The target is UPF0102 protein DIT45_03595 from Candidatus Acetothermia bacterium, and the chain shown may be one domain of it. The binder is a 64-residue minibinder.

Target sequence: MNKGHRAGQWGEEIACEYLRNQGYEIVERNWHSRFGEVDIIAREGDTLVFVEVKVRTGSGFGGPEAALTARKRARITATARAYLSRVDADLPVRFDFVALIGEKVKLYRDAFQVEEPCSRGC

Starting binder sequence: QEEEITLKDFLKLVIKMLAEKMKNIKGKDPEEYKRAKKKYKKFKRMYKKYLKSGNPAKFFARLQ

In silico complex, binder last:
Amino acid sequence: MNKGHRAGQWGEEIACEYLRNQGYEIVERNWHSRFGEVDIIAREGDTLVFVEVKVRTGSGFGGPEAALTARKRARITATARAYLSRVDADLPVRFDFVALIGEKVKLYRDAFQVEEPCSRGC
Amino acid sequence: QEEEITLKDFLKLVIKMLAEKMKNIKGKDPEEYKRAKKKYKKFKRMYKKYLKSGNPAKFFARLQ
């Protein structure tokens, strides 16, 4: 059944349009690696941006730090490394977060940083 | 760095921008017009459902 998927697709569609409105170029959606998935891959200038989208219905959202556990951050980072290897690029990388919380759309640029700099073969 | 807009205001903005884009390219770029129209219809449907829901949070989670 696609009802939940359609609601999810609308959330990601809203996030993509918001990013475009902010000057991002959307490169990929729902990109898969053996390490995990990332919702959106985009460019802002020369920076390659990996974006996670979260939909929350109430007051339970504690910001990117609460939503992006160490395990999630590690999976997103590993997925970013896989993508960089595939496209054979040495580009600056950033991790953003888009939250759809109740009546708000919020973009968190640079929502987390890898402790070790991400480069080829991160 | 946090940037914020209401969902209602953002959906209205996207619909307005697409309507203006469609007007500007009508008869000039048929493929882009078709893509813009499809997106325009999608965002109008989202907005209509948002207004009818009474509960914007359920709008995102609602099964169709």

The starting binder lays a short strand and three helices against the target. Its strand runs along the target strand from K104 to Y108: binder residues E3 and I5 pair backbone to backbone with target L107 and V105, while E3 and E4 form salt bridges with target R109 and K104. In the first helix, L7, F10 and L11 cover target I14, with F10 also reaching E17, Y18 and N21. In the second, K39, K42, F43, M46 and K49 follow the target helix from E17 back to W10. In the third, F59 rests on target W10, and F60 reaches G11, I14, V55 and L100. The site is thus a greasy patch edged with charge. The structures are computed models, and whether each change helps or hurts binding is likewise a computed prediction that no experiment has confirmed.

The first round makes two mutations, E4F in the strand and F10Y in the first helix. Together they are predicted to be strongly deleterious, and the starting design remains the reference. E4 had a salt bridge with target K104, and F10 lay among target I14, E17, Y18 and N21. Neither new side chain settles into a reliable modelled position. Losing the negative charge beside a lysine may contribute, but the two effects cannot be separated.

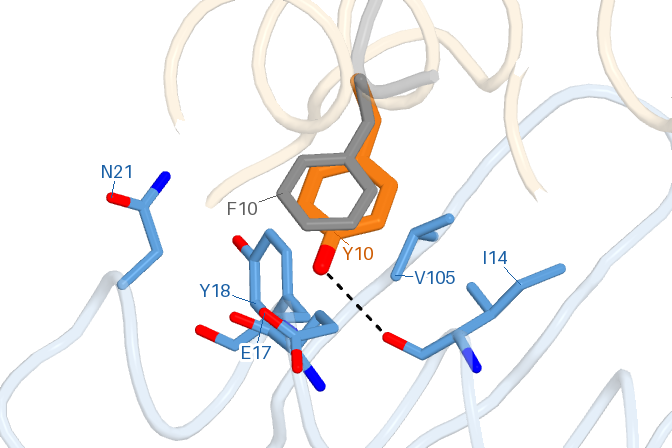
F10Y in close-up, with the old side chain gray, the new one orange and target residues I14, E17, Y18, N21 and V105 blue. Only one of the repeated predictions is pictured each time, with dashes for its possible hydrogen bonds; the discussion ignores those that don't recur across predictions.

The second round pairs E2L with Q64V, at opposite ends of the binder. The pair is computed to be neutral, so the reference stands. L2 keeps the contact with target Y108 and adds K106, while V64 gains a contact with target V55 that Q64 lacked. The extra nonpolar contact perhaps only offsets what the polar side chains offered.

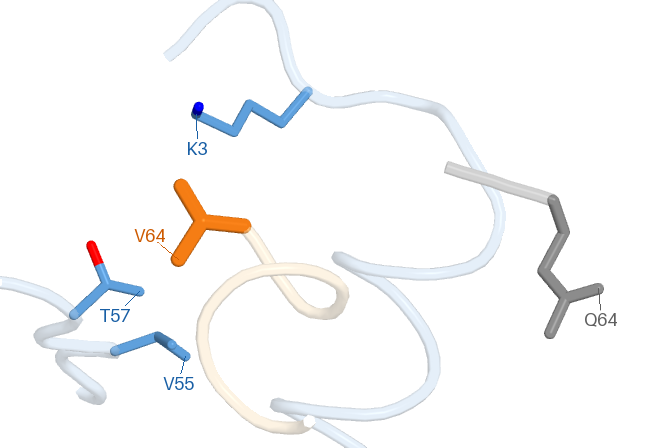
Q64V, with the old binder laid onto the new pose, near target residues K3, V55 and T57.

The third round combines E2W and L7F. The modelled interaction gets weaker, and neither mutation is kept. L7 had filled a space beside target I14 and V105, its backbone bonded to that of E103. Neither W2 nor F7 finds a dependable position in the model, possibly because both are much bulkier than the residues they replace.

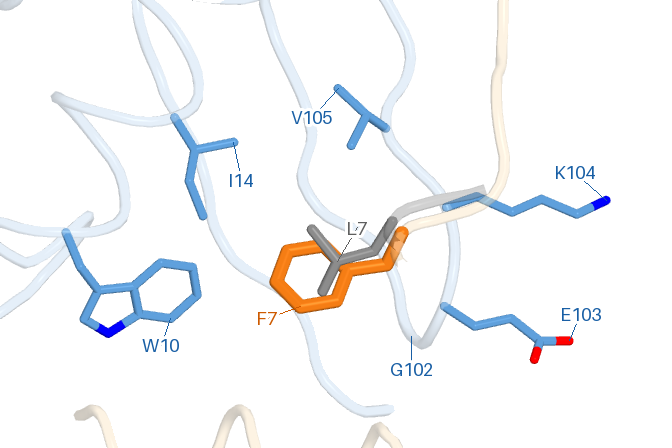
L7F beside target residues W10, I14, G102, E103, K104 and V105.

In the fourth round the mutations are Q1P, at the start of the chain, and T6S, in the strand. This pair is predicted to be beneficial, and both changes enter the reference. The contacts do not explain the gain: position 1 only grazes the target around L107 before and after, and position 6 has the same slight contact with E103 and K104.

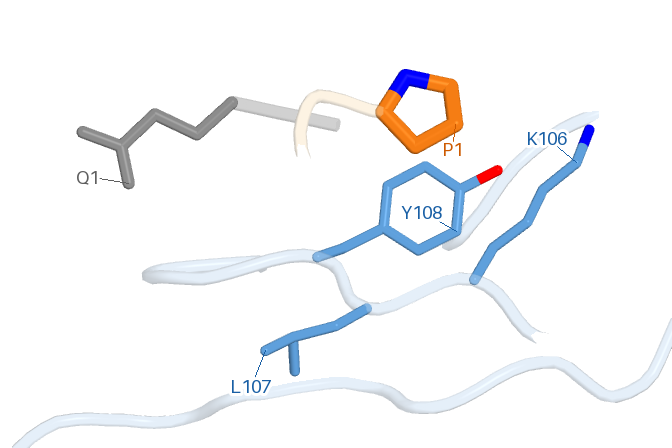
Q1P, with the old binder laid onto the new pose, near target residues K106, L107 and Y108.

The fifth round returns to the first helix with F10H alone. It is computed to be highly favorable, and H10 joins the reference. F10 offered only nonpolar contact with target I14, E17, Y18 and N21. H10 still touches E17 and Y18, and its side chain now hydrogen-bonds to the backbone of I14 and Y18. A likely reason is that histidine is both aromatic and polar, so it can keep some packing while satisfying polar backbone groups.

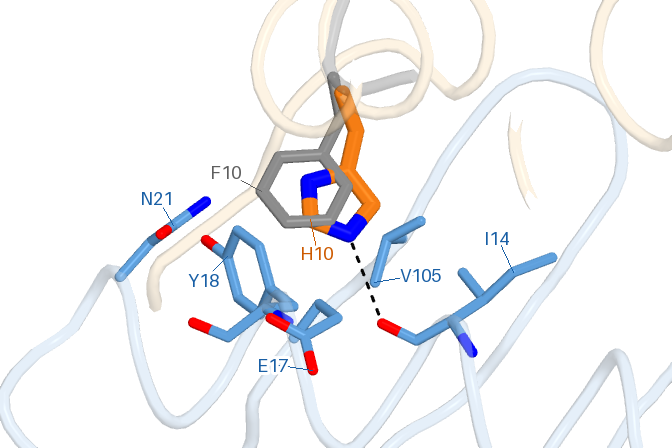
F10H among target residues I14, E17, Y18, N21 and V105.

The sixth round tries F43H in the second helix with A57N in the third. The outcome is predicted to be strongly deleterious, and the reference is unchanged. F43 had covered target E13, I14 and E17; H43 keeps only E13. N57 does gain a side-chain hydrogen bond to the backbone of target G102, but H10 loses its bond to the Y18 backbone. The smaller, more polar ring probably covers I14 less well, though the pair hides each mutation's share.

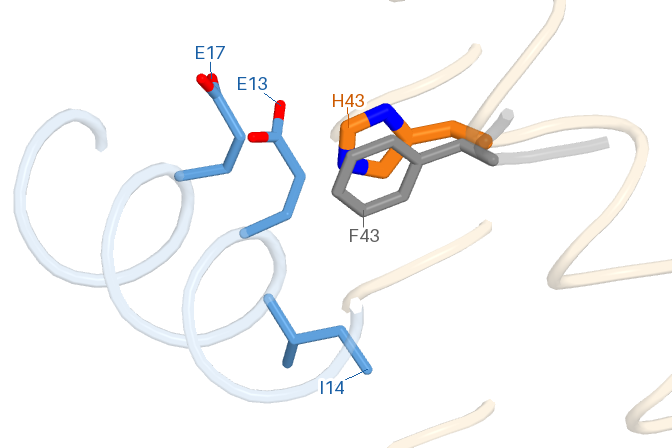
F43H facing target residues E13, I14 and E17.

The seventh round makes one mutation, M17L, near the end of the first helix. It is computed to be neutral and is not carried forward. M17 packs against target N21, whereas L17 only brushes it. Both side chains are nonpolar and similar in size, which fits the lack of change.

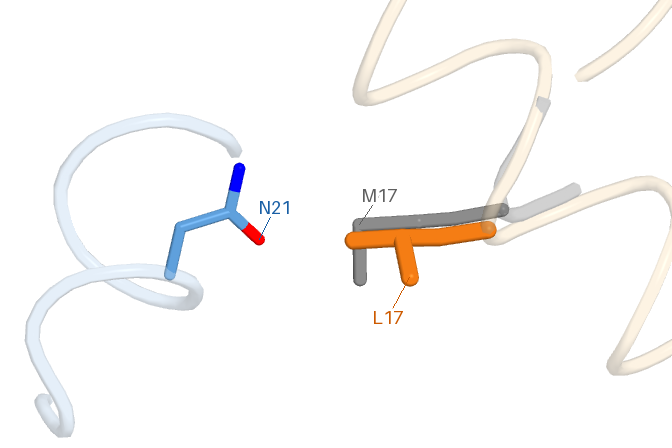
M17L beside target residue N21.

The eighth round joins K49R in the second helix to F60H in the third. No real change is predicted, and the reference keeps K49 and F60. R49 retains the contact with target W10 and the positive charge. H60 gives up L100 and I101 but touches V55 and G102, and its side chain bonds to the G102 backbone. The new polar contact may compensate for the lost nonpolar ones.

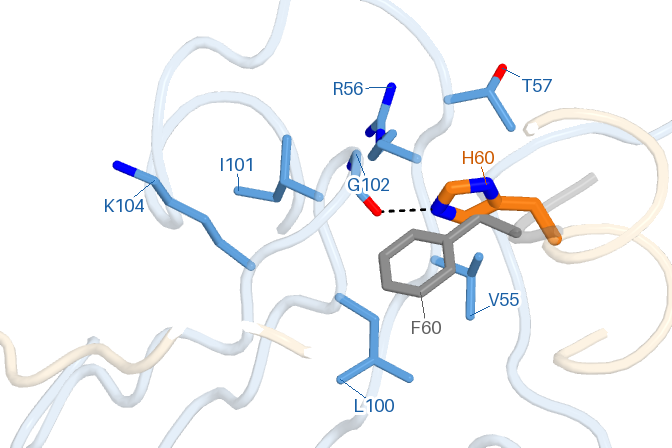
F60H near target residues V55, R56, T57, L100, I101, G102 and K104.

In the ninth round E3D, in the strand, accompanies H10F, which restores the original residue at position 10. The modelled interaction gets weaker, and the reference keeps E3 and H10. D3 holds its backbone pairing with target L107 and forms a salt bridge with R109. F10 regains I14 and N21 but cannot make histidine's side-chain hydrogen bonds, a plausible cause of the loss, although E3D may share in it.

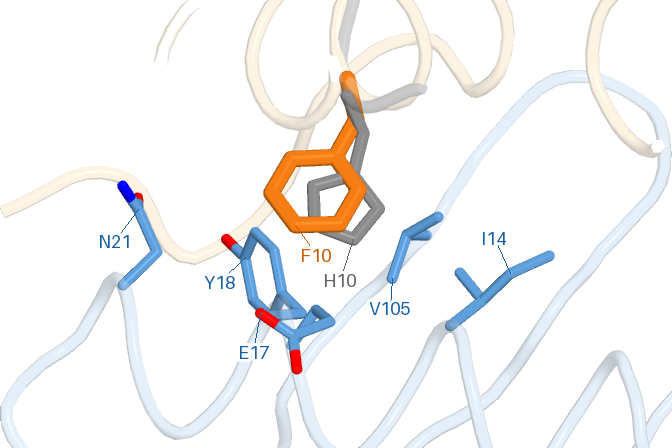
H10F among target residues I14, E17, Y18, N21 and V105.

The tenth round changes two neighbors on the target's Y18 side, I5M and H10I. Together they are predicted to be strongly deleterious, and both are dropped. M5 keeps its backbone pairing with target V105 but loses side-chain contact there. I10 touches Y18 and V105, without the hydrogen bonds to I14 and Y18 or the contact with E17. Isoleucine has neither an aromatic ring nor a polar group, which may be why it replaces histidine poorly.

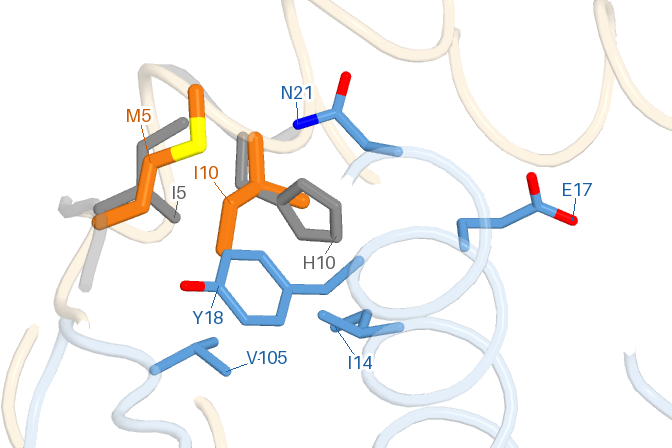
H10I and I5M near target residues I14, E17, Y18, N21 and V105.

The eleventh round tests M46V alone, in the middle of the second helix. It is computed to be highly unfavorable, and M46 stays in the reference. M46 spans target W10, E13 and I14; V46 touches only W10. Nearby, K39 loses its contact with E17, and K42 its contact and salt bridge with E13. Valine is shorter, and probably cannot cover the same surface.

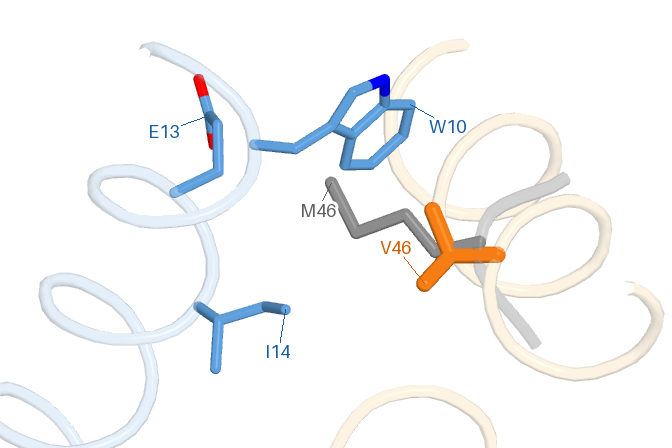
M46V beside target residues W10, E13 and I14.

The twelfth round pairs E3H with H10Y. The modelled interaction gets much weaker, and the reference is retained. E3 had paired with target L107 through its backbone, and H10 had bonded to the backbone of I14 and Y18. Neither replacement has a trustworthy modelled position. Tyrosine is aromatic and polar too, but larger than histidine, so size may matter here; E3H could also contribute.

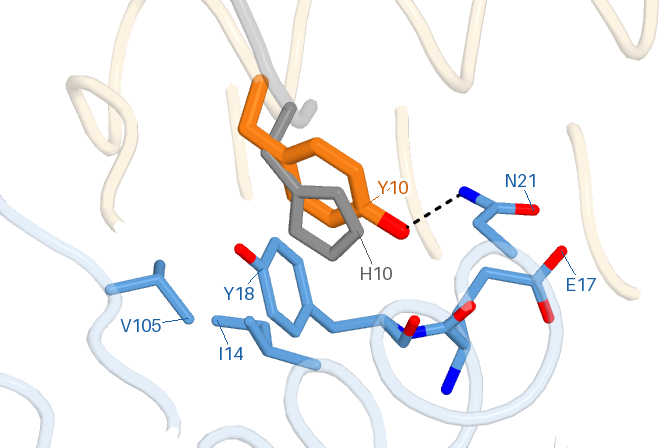
H10Y among target residues I14, E17, Y18, N21 and V105.

The thirteenth round changes the strand alone, with E3N. It is predicted to be neutral, and E3 remains. N3 preserves the backbone pairing with target L107 and adds hydrogen bonds to Y18, through its backbone, and to R109. Asparagine lacks glutamate's charge but is still polar, which may be enough beside R109.

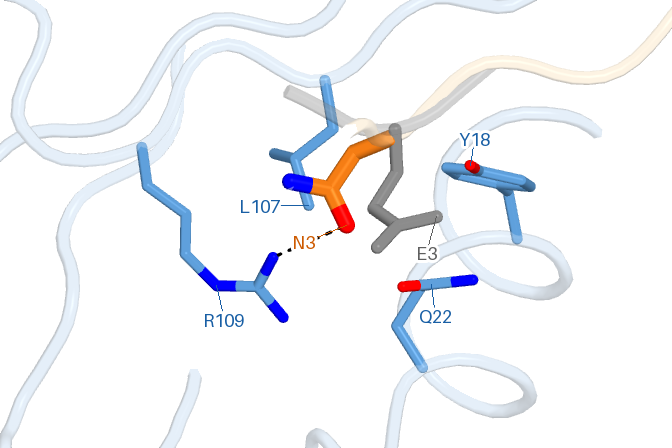
E3N near target residues Y18, Q22, L107 and R109.

The fourteenth round combines I5T in the strand with Q64N at the far end. The pair is computed to be unfavorable, and neither mutation is adopted. T5 gains a hydrogen bond to target Y18 and keeps its backbone pairing with V105, but its side chain no longer packs there. N64 loses Q64's contact with V55. Less nonpolar coverage is a reasonable explanation, with the blame undivided.

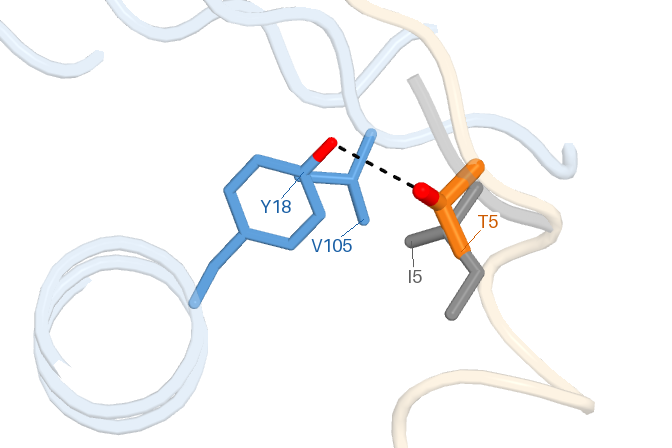
I5T beside target residues Y18 and V105.

The fifteenth round brings K49Y in the second helix and P56S at the start of the third. The prediction is neutral, so the reference does not move. Y49 rests on target W10 as K49 did, while S56 loses the contact P56 made with E103. That contact seems to matter little, unless Y49 offsets its loss.

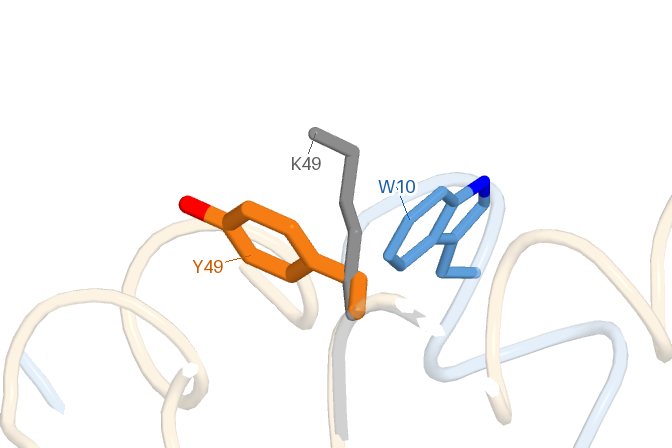
K49Y beside target residue W10.

The sixteenth round joins K42L in the second helix to A57K in the third. This is predicted to be beneficial, and both mutations become part of the reference. L42 gives up K42's salt bridge with target E13 but still touches W10 and E13. K57, like A57, barely meets T57. A nonpolar side chain may suit the aromatic W10 better than a charged one, yet the pair does not show which mutation helps.

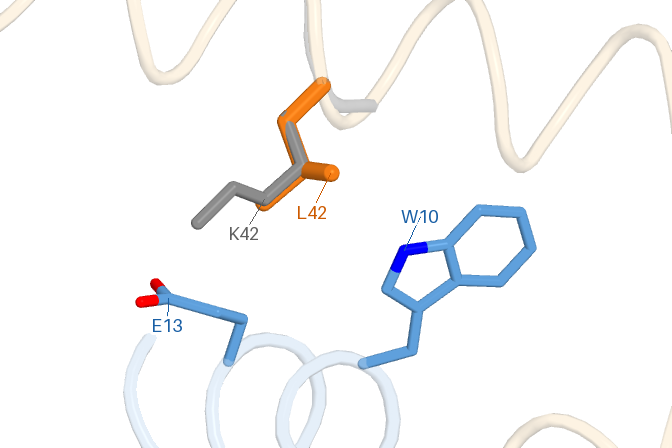
K42L near target residues W10 and E13.

The seventeenth round makes L11F in the first helix and N55T in the loop before the third. The result is computed to be neutral, and neither is kept. F11 packs on target I14 just as L11 did, and position 55 has no lasting contact in either form. One nonpolar side chain has replaced another, consistent with so little change.

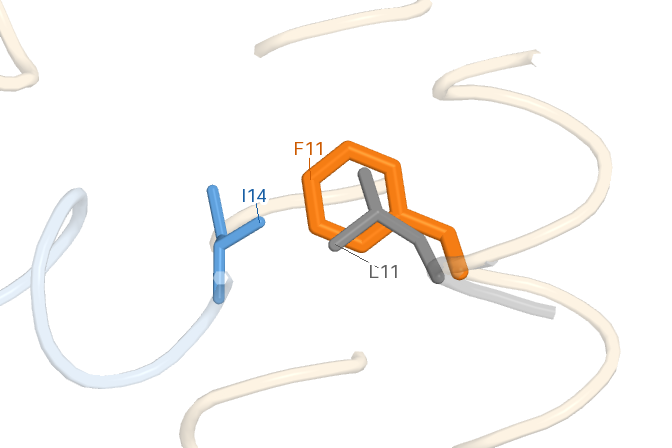
L11F beside target residue I14.

The best design is therefore the reference from the sixteenth round, carrying Q1P, T6S, F10H, K42L and A57K. Its binding is predicted to be far stronger than that of the starting design.

Final binder sequence: PEEEISLKDHLKLVIKMLAEKMKNIKGKDPEEYKRAKKKYKLFKRMYKKYLKSGNPKKFFARLQ

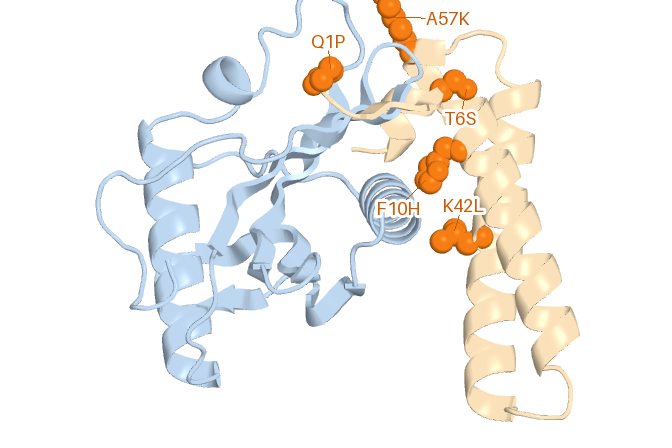
The whole final complex, with the target pale blue, the binder pale orange and the side chains that differ from the start shown as orange spheres.

The predictions favor a binder that covers the target's W10, I14 and Y18 while answering the polar groups around them. Position 10 is the clearest case: histidine, which bonds to the backbone of I14 and Y18, is favored over phenylalanine, and isoleucine and tyrosine fare badly, though always alongside another mutation. Position 46 wants a long nonpolar side chain such as methionine; valine alone is costly. Phenylalanine at 43 and isoleucine at 5 also look worth keeping, with less certainty, since their replacements were tested only in pairs. At 42, leucine over W10 and E13 appears in a favorable pair.

In the strand, the backbone pairing with V105 and L107 is worth preserving. Position 3 accepts asparagine as well as glutamate, so a polar side chain near R109 seems sufficient, while E4 plausibly suits its lysine neighbors. Positions 11 and 17 tolerate exchanges between nonpolar residues, and 49 accepts several side chains that rest on W10. The changes to avoid are those that shrink the cover over I14 or crowd it with a bulkier ring, as L7F may do, and those that give up histidine's hydrogen bonds at position 10.